Molecular recognition of a fission yeast PH domain by a helical minibinder

A glutamate projected from a loop at one end of this binding site, an acidic landmark beside a phenylalanine and a stretch of leucine-rich strands. The target was the PH domain of probable Rho-type GTPase-activating protein 2 from Schizosaccharomyces pombe, and the binder was a 70-residue minibinder. All structures were models, and the binding outcomes were estimated by computation, with none measured in an experiment.

Target sequence: HAQKEGVLLKYIENSGLVSRYFYLKDNILYFAENRNSPVLGTIHLKDAQVNRYNANLPIFSIIDPPHEFLTGENYQSAFVIQEKQTETRTGTATVHVLLARDVEDQKSWLRAILRQVP

Starting binder sequence: QSMRERLKGIHKNHLDFIRRKVESGEFSVAKARRKLRKARRIIRSNGFPLSEFERHIDRVERAIERAERQ

Here is the predicted structure of the unmutated complex.
């Protein structure tokens, strides 16, 4: 079924960090408002770049890092996914900053996600 | 600790961030007021009553008032 599922906080421009329910199936990460809610969006993992959060990552020359929301210990469980640019998936919409429950949860998510990035 | 409690902590840290930027002089009074209004909106949109953040909001407001006198 899903290779991994659970709640992550997702950075959304002008809304800050919001709670979303994620589930990973094949090489697509789906997210919804809640576990039984309709899918709000997808993150395509094929050829994506996945990193632990670091404000110096090259992708932050494209968007501003969310400094206001990732302060203190919060950044330790944060990670970033940059989708491959395509005709329909471009720019800032392809950059996703996610915050796990804690560092162990982050490691579990990264392990599962990285298996899906060829 | 629930994700709701974690998100509450994140909002408190965000208010503290605004306070520190005012205290350091990096934010003008006008910018700090805009950031504080936006922070309140974000807190409410995430389902939190502002009463849960009174102390943090008050600290930001006092920092802005101090900066105004300078």
């Amino acid at each position: 079924h899903a290779q991994k599922e659970g709640v992550l906080l997702k950075y959304i421009e002008n809304s800050g960090l919001v709670s979303r329910y994620f589930y990973l199936k094949d090489n697509i990460l789906y997210f919804a408002e809640n576990r039984n809610s309709p899918v709000l969006g997808t993150i395509h993992l094929k050829d994506a770049q996945v990193n632990r959060y670091n404000a110096n990552l090259p992708i932050f020359s494209i968007i501003d890092p969310p400094h206001e929301f990732l302060t203190g210990e919060n950044y330790q469980s944060a990670f970033v996914i940059q989708e491959k640019q395509t005709e329909t998936r471009t720019g800032t919409a392809t950059v996703h900053v996610l915050l796990a429950r804690d560092v162990e949860d982050q490691k579990s998510w990264l392990r599962a996600i990285l298996r899906q990035v060829p | 600790q629930s994700m709701r409690e974690r998100l509450k902590g994140i909002h408190k840290n965000h208010l503290d961030f605004i306070r520190r930027k005012v205290e350091s002089g990096e934010f003008s009074v006008a910018k700090a007021r805009r950031k504080l209004r936006k922070a309140r909106r974000i807190i409410r949109s995430n389902g939190f009553p502002l009463s849960e953040f009174e102390r943090h909001i008050d600290r930001v407001e006092r920092a802005i008032e101090r900066a105004e006198r300078q």

In the starting model, the binder's first helix ran from the target's Arg101, across the strands bearing Leu9, Leu17 and Leu99, to the loop holding that glutamate, Glu68, and its neighbor Phe69. The second helix met the target at Asn14, Ser15 and the same loop. Each trial changed the best design so far and was compared with it.

1. The first trial, F17K, replaced a phenylalanine in the binder's first helix that lay against the target's Glu68. Predicted binding was weaker, and the change was dropped. The variant could not be placed reliably on the target. Although lysine offered a charge complementary to the glutamate, a broad ring probably suited this spot better.

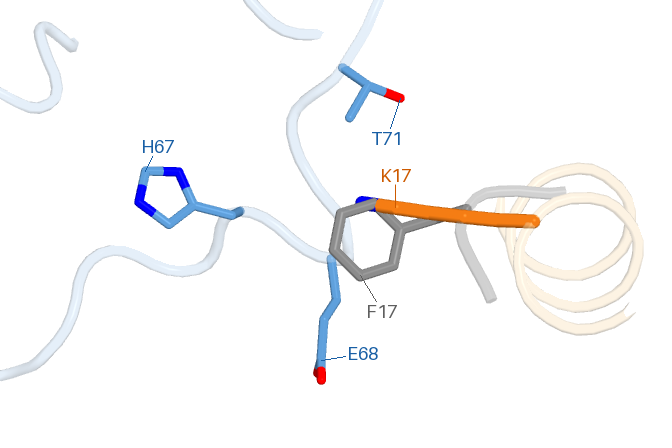
F17K is shown near the target's His67, Glu68 and Thr71, with the old side chain gray, the new one orange and target residues blue. In every panel, a dashed line is a polar contact in that particular model; the text counts only contacts that most of the models share.

2. I10V+R41G shortened the binder's Ile10, which touched the target's Leu17 from the first helix, and removed the side chain of Arg41, a second-helix residue without a lasting contact. The predicted effect was positive, and both changes were kept. Val10 still met Leu17, Gly41 made no regular contact, and the binder's Lys38 gained a hydrogen bond to the backbone of the target's Asn14. A smaller side chain may have let the helices settle differently, but neither change was tested alone.

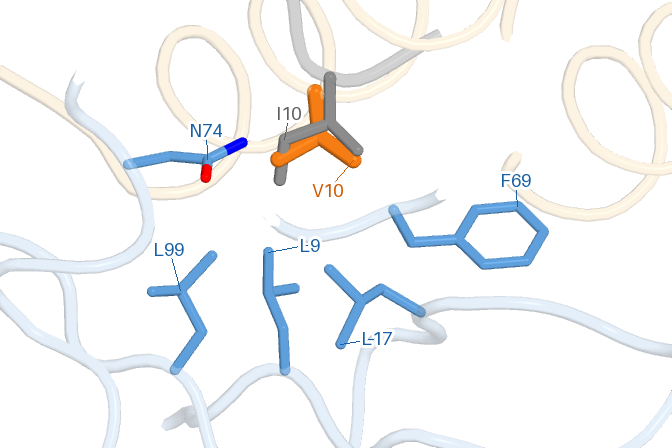
I10V is shown among the target's Leu9, Leu17, Phe69, Asn74 and Leu99.

3. K38A truncated that second-helix lysine, which rested on the target's Asn14 and hydrogen-bonded to its backbone. The change was expected to reduce affinity and was discarded. Alanine made no persistent contact, presumably because it had neither the reach nor a side-chain hydrogen-bond donor.

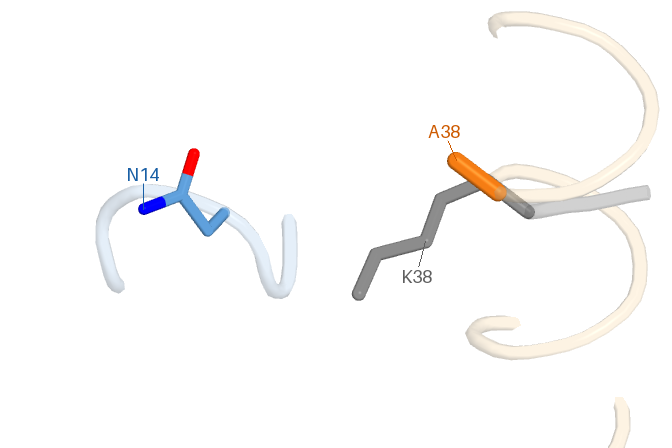
K38A is shown beside the target's Asn14.

4. R6Q altered an arginine in the binder's first helix. It had touched the target's Asn74, Leu99 and Arg101, with hydrogen bonds to Ser77 and the backbones of Asn74, Ala100 and Arg101. The variant was expected to be a stronger binder and became the best design so far. Gln6 kept only the Leu99 contact and the Ala100 bond, while the binder's Gln1 gained hydrogen bonds to the target's Arg101 and Asp102. The binder's Asn46 lost its bond to the backbone of the target's Leu17. A shorter, neutral side chain may have let the start of the helix sit more comfortably beside the positive Arg101.

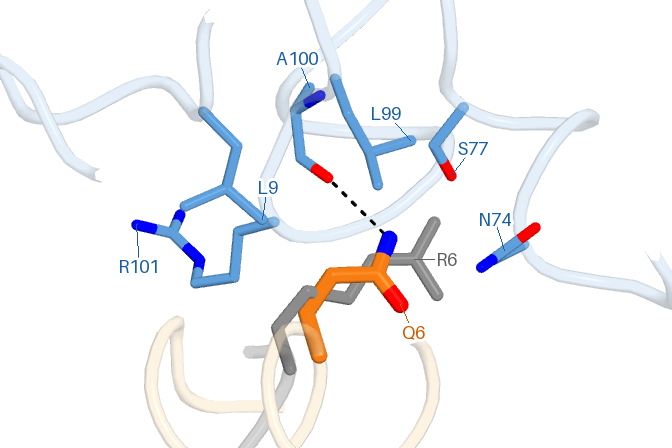
R6Q is shown with the target's Leu9, Asn74, Ser77, Leu99, Ala100 and Arg101.

5. In K38Y, tyrosine replaced the binder lysine that bonded to the backbone of the target's Asn14. Predicted binding was much weaker, so lysine stayed. No dependable bound arrangement emerged. Together with the alanine result, this suggested that the position called for a long, flexible donor, for which a rigid ring was a poor substitute.

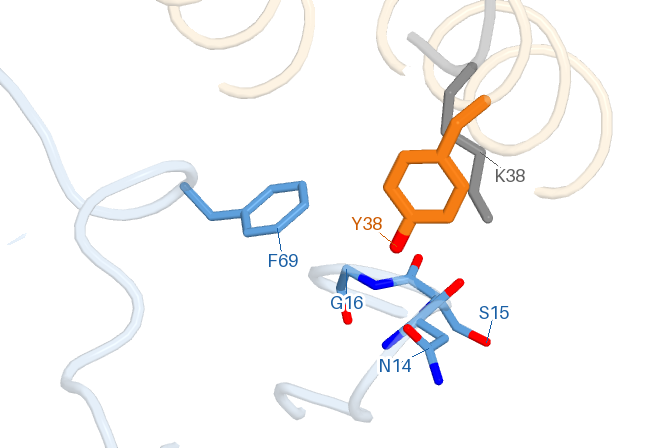
K38Y is shown near the target's Asn14, Ser15, Gly16 and Phe69.

6. Q6E put an acid in place of the binder's Gln6, which touched the target's Leu99 and bonded to the backbone of Ala100. The predicted effect was strongly negative, and glutamine was retained. The model gave no trustworthy position for the binder. Glutamate has nearly the same shape as glutamine, so the likely problem was a negative charge set against a leucine and backbone carbonyl oxygens.

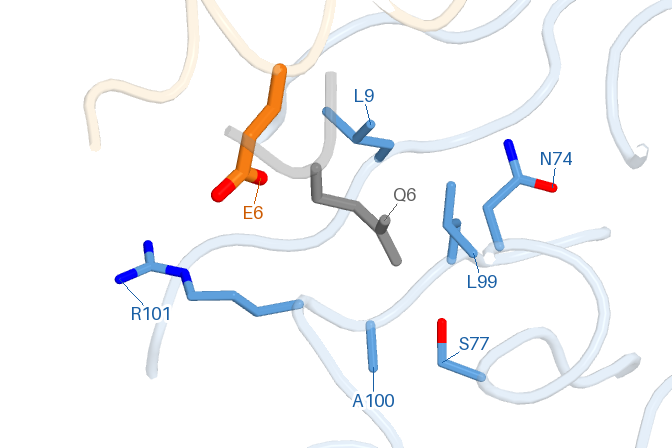
Q6E is shown with the target's Leu9, Asn74, Ser77, Leu99, Ala100 and Arg101.

7. Q6L+L7F changed the same glutamine, beside the target's Leu99 and Ala100, and its first-helix neighbor Leu7, which touched the target's Leu9. The pair was expected to reduce affinity sharply and was set aside. Leu6 met the target's Leu9 and Leu99, and Phe7 spread over Leu9, Leu17 and Val18. However, the Ala100 bond disappeared, as did the contacts of the binder's Gln1 with the target's Asp102 and of its Val10 with the target's Asn74. The added bulk may have shifted the helix, though the two changes could not be separated.

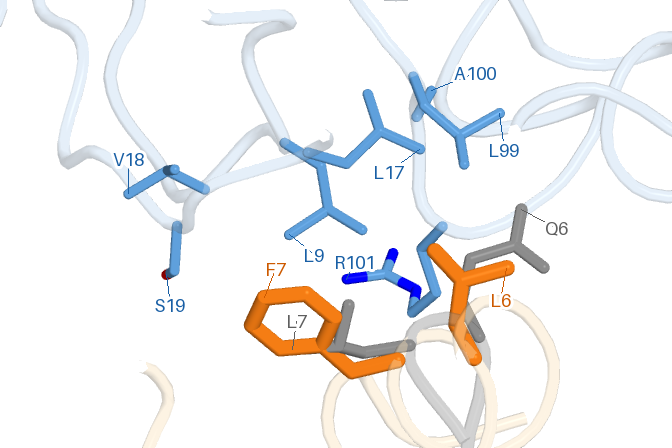
Q6L+L7F is shown against the target's Leu9, Leu17, Val18, Ser19, Leu99, Ala100 and Arg101.

8. K35R exchanged one basic residue for another in the binder's second helix, where Lys35 formed a salt bridge with the target's Glu68. The variant was expected to be a weaker binder and was not kept. Arginine found no stable partner, and the binder's His14 also lost its hydrogen bond to Glu68. The binder's Val10 traded contact with the target's Asn74 for Phe69. The larger charged group probably fitted less well beside this loop.

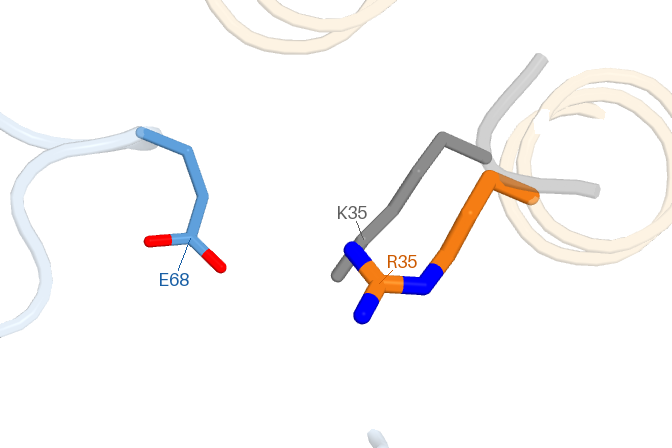
K35R is shown beside the target's Glu68.

9. L7Q made the binder's Leu7 polar where it lay against the target's Leu9. The change was expected to enhance affinity and was carried forward. Gln7 still touched Leu9 and added a hydrogen bond to the backbone of the target's Leu17, although the binder's Val10 lost touch with the target's Asn74. Glutamine apparently served both features of the strands, covering a leucine with its carbon chain while its amide reached an available backbone group.

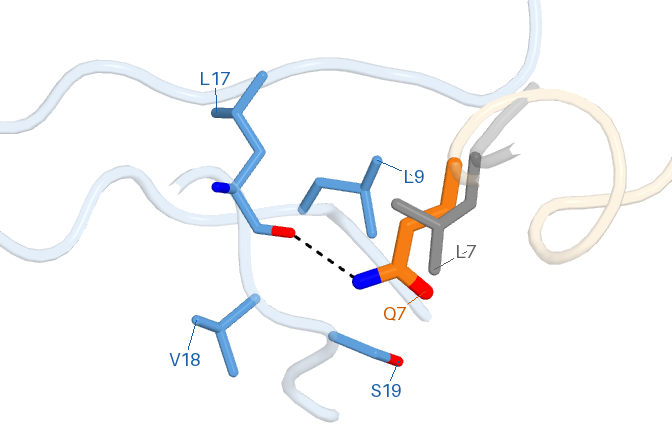
L7Q is shown with the target's Leu9, Leu17, Val18 and Ser19.

10. Q7H+N46S replaced the binder's Gln7, on the target's Leu9 and Leu17, and its second-helix Asn46, which bonded to the backbone of the target's Ser15. Much weaker binding was predicted, and neither change survived. The complex could not be modelled with confidence. Histidine is stiffer than glutamine and serine is shorter than asparagine, so either might have missed its backbone partner.

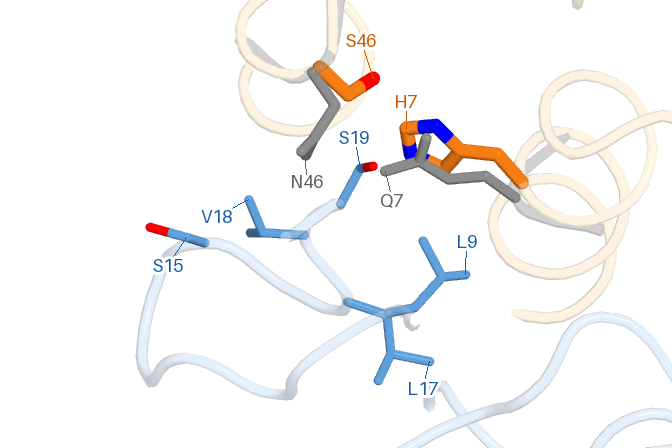
Q7H+N46S is overlaid on the earlier design's pose, near the target's Leu9, Ser15, Leu17, Val18 and Ser19.

11. R20G removed a side chain in the binder's first helix that only grazed the target's Thr71. Predicted binding was essentially unchanged, and the best design so far kept its arginine. Glycine had no consistent contact, suggesting that this marginal touch contributed little.

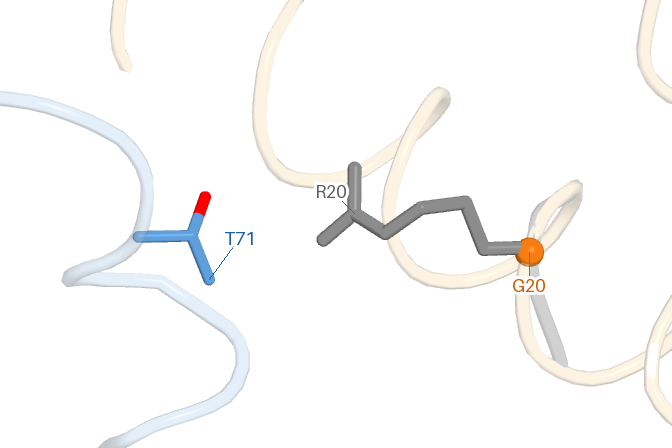
R20G is shown near the target's Thr71.

12. H14L+G41R replaced the binder's first-helix His14, which touched the target's Glu68 and Phe69 and hydrogen-bonded to Glu68. It also restored arginine at binder position 41, where glycine had no regular partner. Stronger binding was predicted, and both changes were adopted. Leu14 lay against the same loop residues and made a backbone-to-backbone hydrogen bond with Glu68. The binder's Asn13 now touched the target's Phe69 and bonded to its backbone and to Asn74, while the salt bridge from the binder's Lys35 was lost. Leucine may have nestled closer to the loop. Arg41 stayed clear of the target but could have steadied its helix, so the credit remained with the pair.

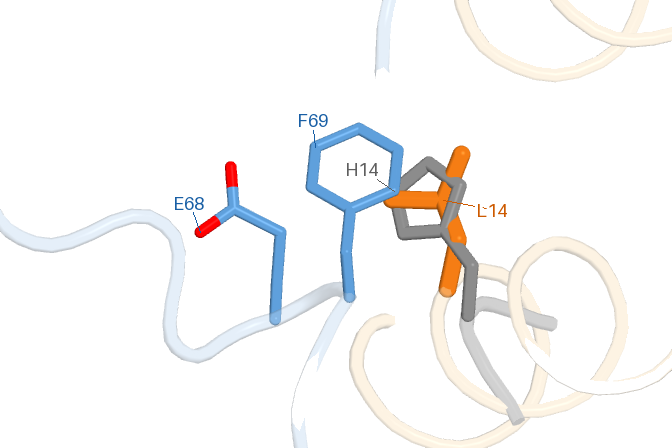
H14L is shown against the target's Glu68 and Phe69.

13. Q7F placed an aromatic ring where the binder's Gln7 touched the target's Leu9 and bonded to the backbone of Leu17. The variant was expected to be a far weaker binder and was rejected. Its placement on the target was uncertain. Phenylalanine could not supply the side-chain hydrogen bond, and the poor predictions for every variant with a ring here also suggested limited room.

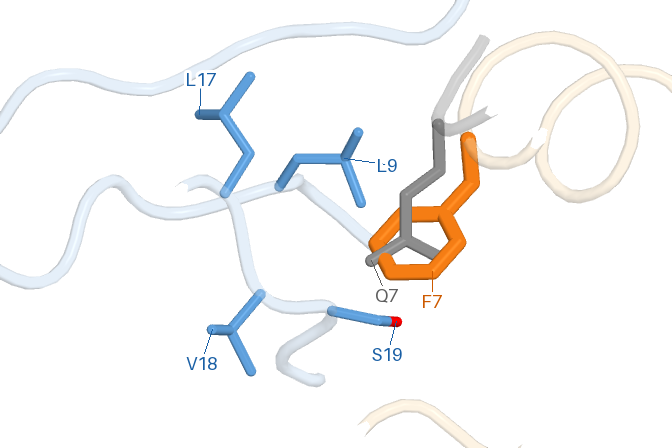
Q7F is shown with the target's Leu9, Leu17, Val18 and Ser19.

14. Q6V shortened the binder's Gln6, which by then touched the target's Leu99 and bonded to the backbones of Ala100 and Arg101. The predicted effect was about neutral, and glutamine remained. Val6 rested on Leu99 and Arg101 without those bonds. The binder also lost Gln1's bond to the target's Arg101, Met3's contact with Leu8 and Asn13's packing against Phe69. Hydrogen bonding from position 6 therefore seemed dispensable when the replacement was compact and uncharged.

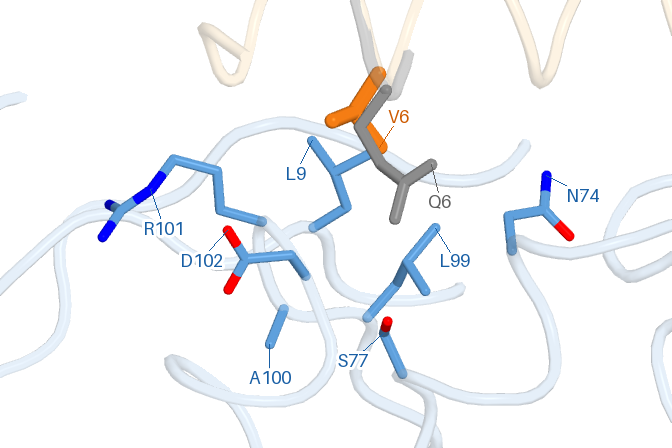
Q6V is shown with the target's Leu9, Asn74, Ser77, Leu99, Ala100, Arg101 and Asp102.

15. Q1D+M3K introduced charges at the binder's amino terminus. Gln1 had leaned on the target's Arg101 and bonded to its backbone, while Met3, in the first helix, contacted the target's Val7, Leu8, Leu9, Ala100 and Arg101. A large drop in affinity was expected, and both changes were abandoned. No convincing complex was obtained. Lysine in a largely nonpolar pocket beside an arginine was a plausible cause, but the aspartate may also have contributed.

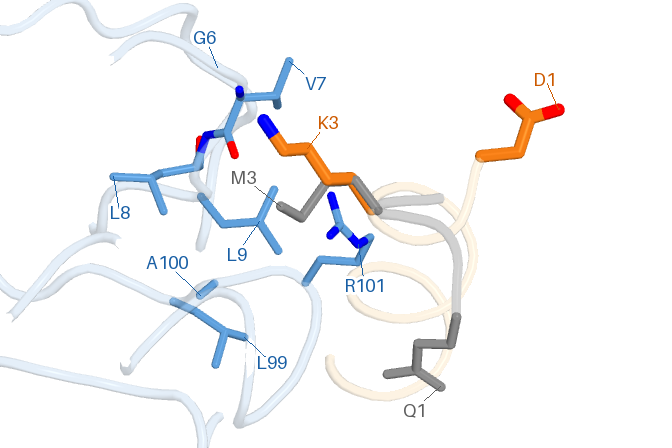
Q1D+M3K is overlaid on the earlier design's pose, near the target's Val7, Leu8, Leu9, Leu99, Ala100 and Arg101.

16. I42V trimmed a methyl group from the binder's Ile42, which reached from the second helix to the target's Asn14, Ser15 and Phe69. Predicted binding weakened, and isoleucine was kept. Valine touched only Ser15. The binder's Asn13 also lost its bond to the target's Asn74, and its Phe17 lost contact with the target's His67. Isoleucine's extra length probably helped span the gap between the target's Ser15 and Phe69.

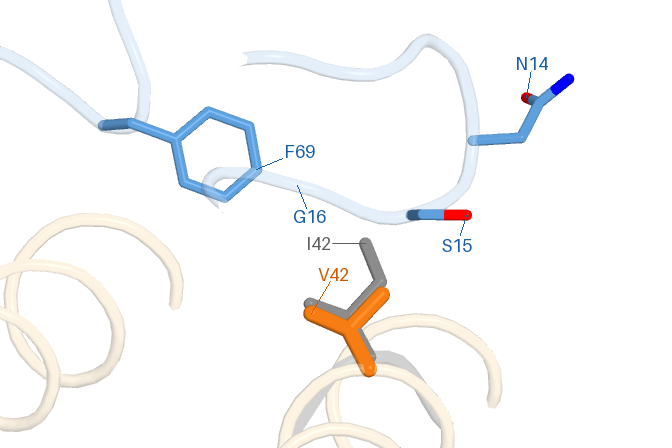
I42V is shown among the target's Asn14, Ser15, Gly16 and Phe69.

17. R20K preserved the charge of the binder's Arg20, which brushed the target's Thr71. No appreciable shift in affinity was predicted, and the change was not adopted. Lysine, like glycine before it, formed no lasting contact, consistent with a position at the rim of the interface.

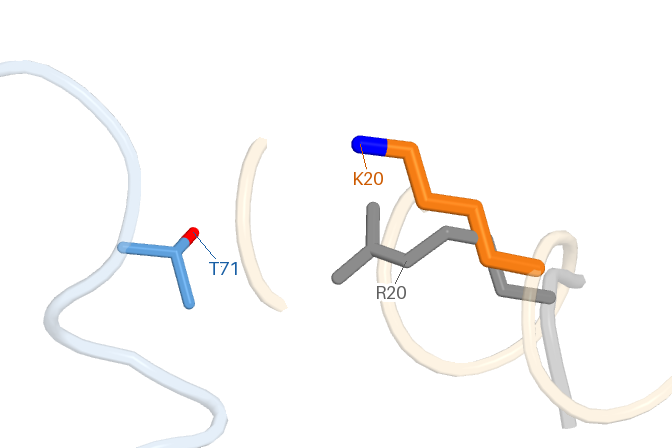
R20K is shown near the target's Thr71.

18. M3Y+L14M changed the binder's Met3, in the pocket formed by the target's Val7, Leu8, Leu9, Ala100 and Arg101, and its Leu14, against the target's Glu68 and Phe69. The predicted effect was severely negative, so both changes were discarded. The binding geometry could not be established. Tyrosine may have crowded the pocket, or methionine may have fitted the loop less well than leucine, and this trial could not tell which.

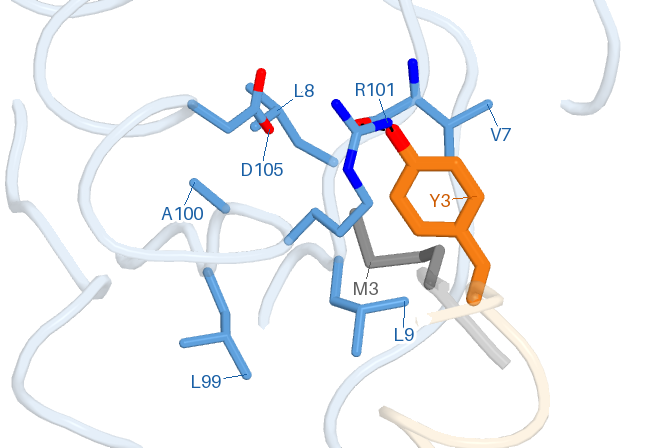
M3Y is shown with the target's Val7, Leu8, Leu9, Leu99, Ala100, Arg101 and Asp105.

19. Q6M substituted a flexible, nonpolar chain for the binder's Gln6, which met the target's Leu99 and bonded to the backbones of Ala100 and Arg101. The change was expected to reduce affinity greatly and was not retained. Met6 touched Leu99 and Arg101 without those bonds. The binder lost Gln1's bond to the target's Arg101, Met3's contact with Ala100 and Asn13's packing against Phe69. Valine had given very similar contacts with no predicted penalty, so the contacts did not explain the difference.

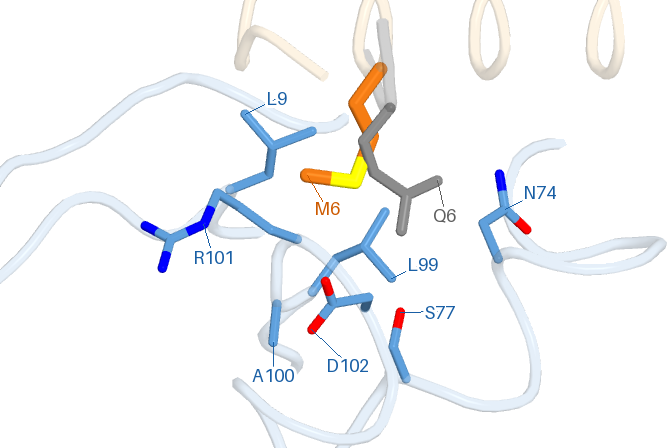
Q6M is shown with the target's Leu9, Asn74, Ser77, Leu99, Ala100, Arg101 and Asp102.

The best design overall came from trial 12 and carried R6Q+L7Q+I10V+H14L, with position 41 back to its original arginine. Its interface was modelled with confidence, and its predicted binding was much stronger than that of the starting design.

Final binder sequence: QSMREQQKGVHKNLLDFIRRKVESGEFSVAKARRKLRKARRIIRSNGFPLSEFERHIDRVERAIERAERQ

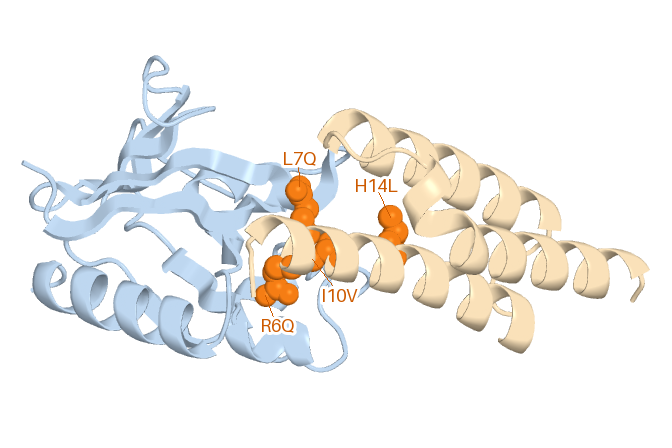
The whole final complex is shown with the target pale blue, the binder pale orange and the side chains that differ from the start as orange spheres.

Along the binder's first helix, the predictions favored modestly sized, uncharged side chains facing the target's strands. Gln7 both covered the target's Leu9 and bonded to the backbone of Leu17, and glutamine or valine suited position 6, beside the target's Leu99. Met3 filled the neighboring nonpolar pocket and Val10 met the target's Leu17 and Phe69, although both positions were varied only in pairs. At the target's Glu68 loop, the favored design offered nonpolar surface from Leu14, also adopted as part of a pair, and from Phe17, with hydrogen bonds from Asn13.

On the second helix, the predictions favored the long donor Lys38 at the target's Asn14 and the full reach of Ile42 toward Ser15 and Phe69, while Asn46 added a backbone bond to Ser15. Lysine was preferred to arginine at binder position 35, even though the final model lacked its salt bridge, and position 20 tolerated both replacements tried. The predictions argued against charged residues or methionine at binder position 6, rings at 7, lysine at 17, alanine or tyrosine at 38, and shortening Ile42.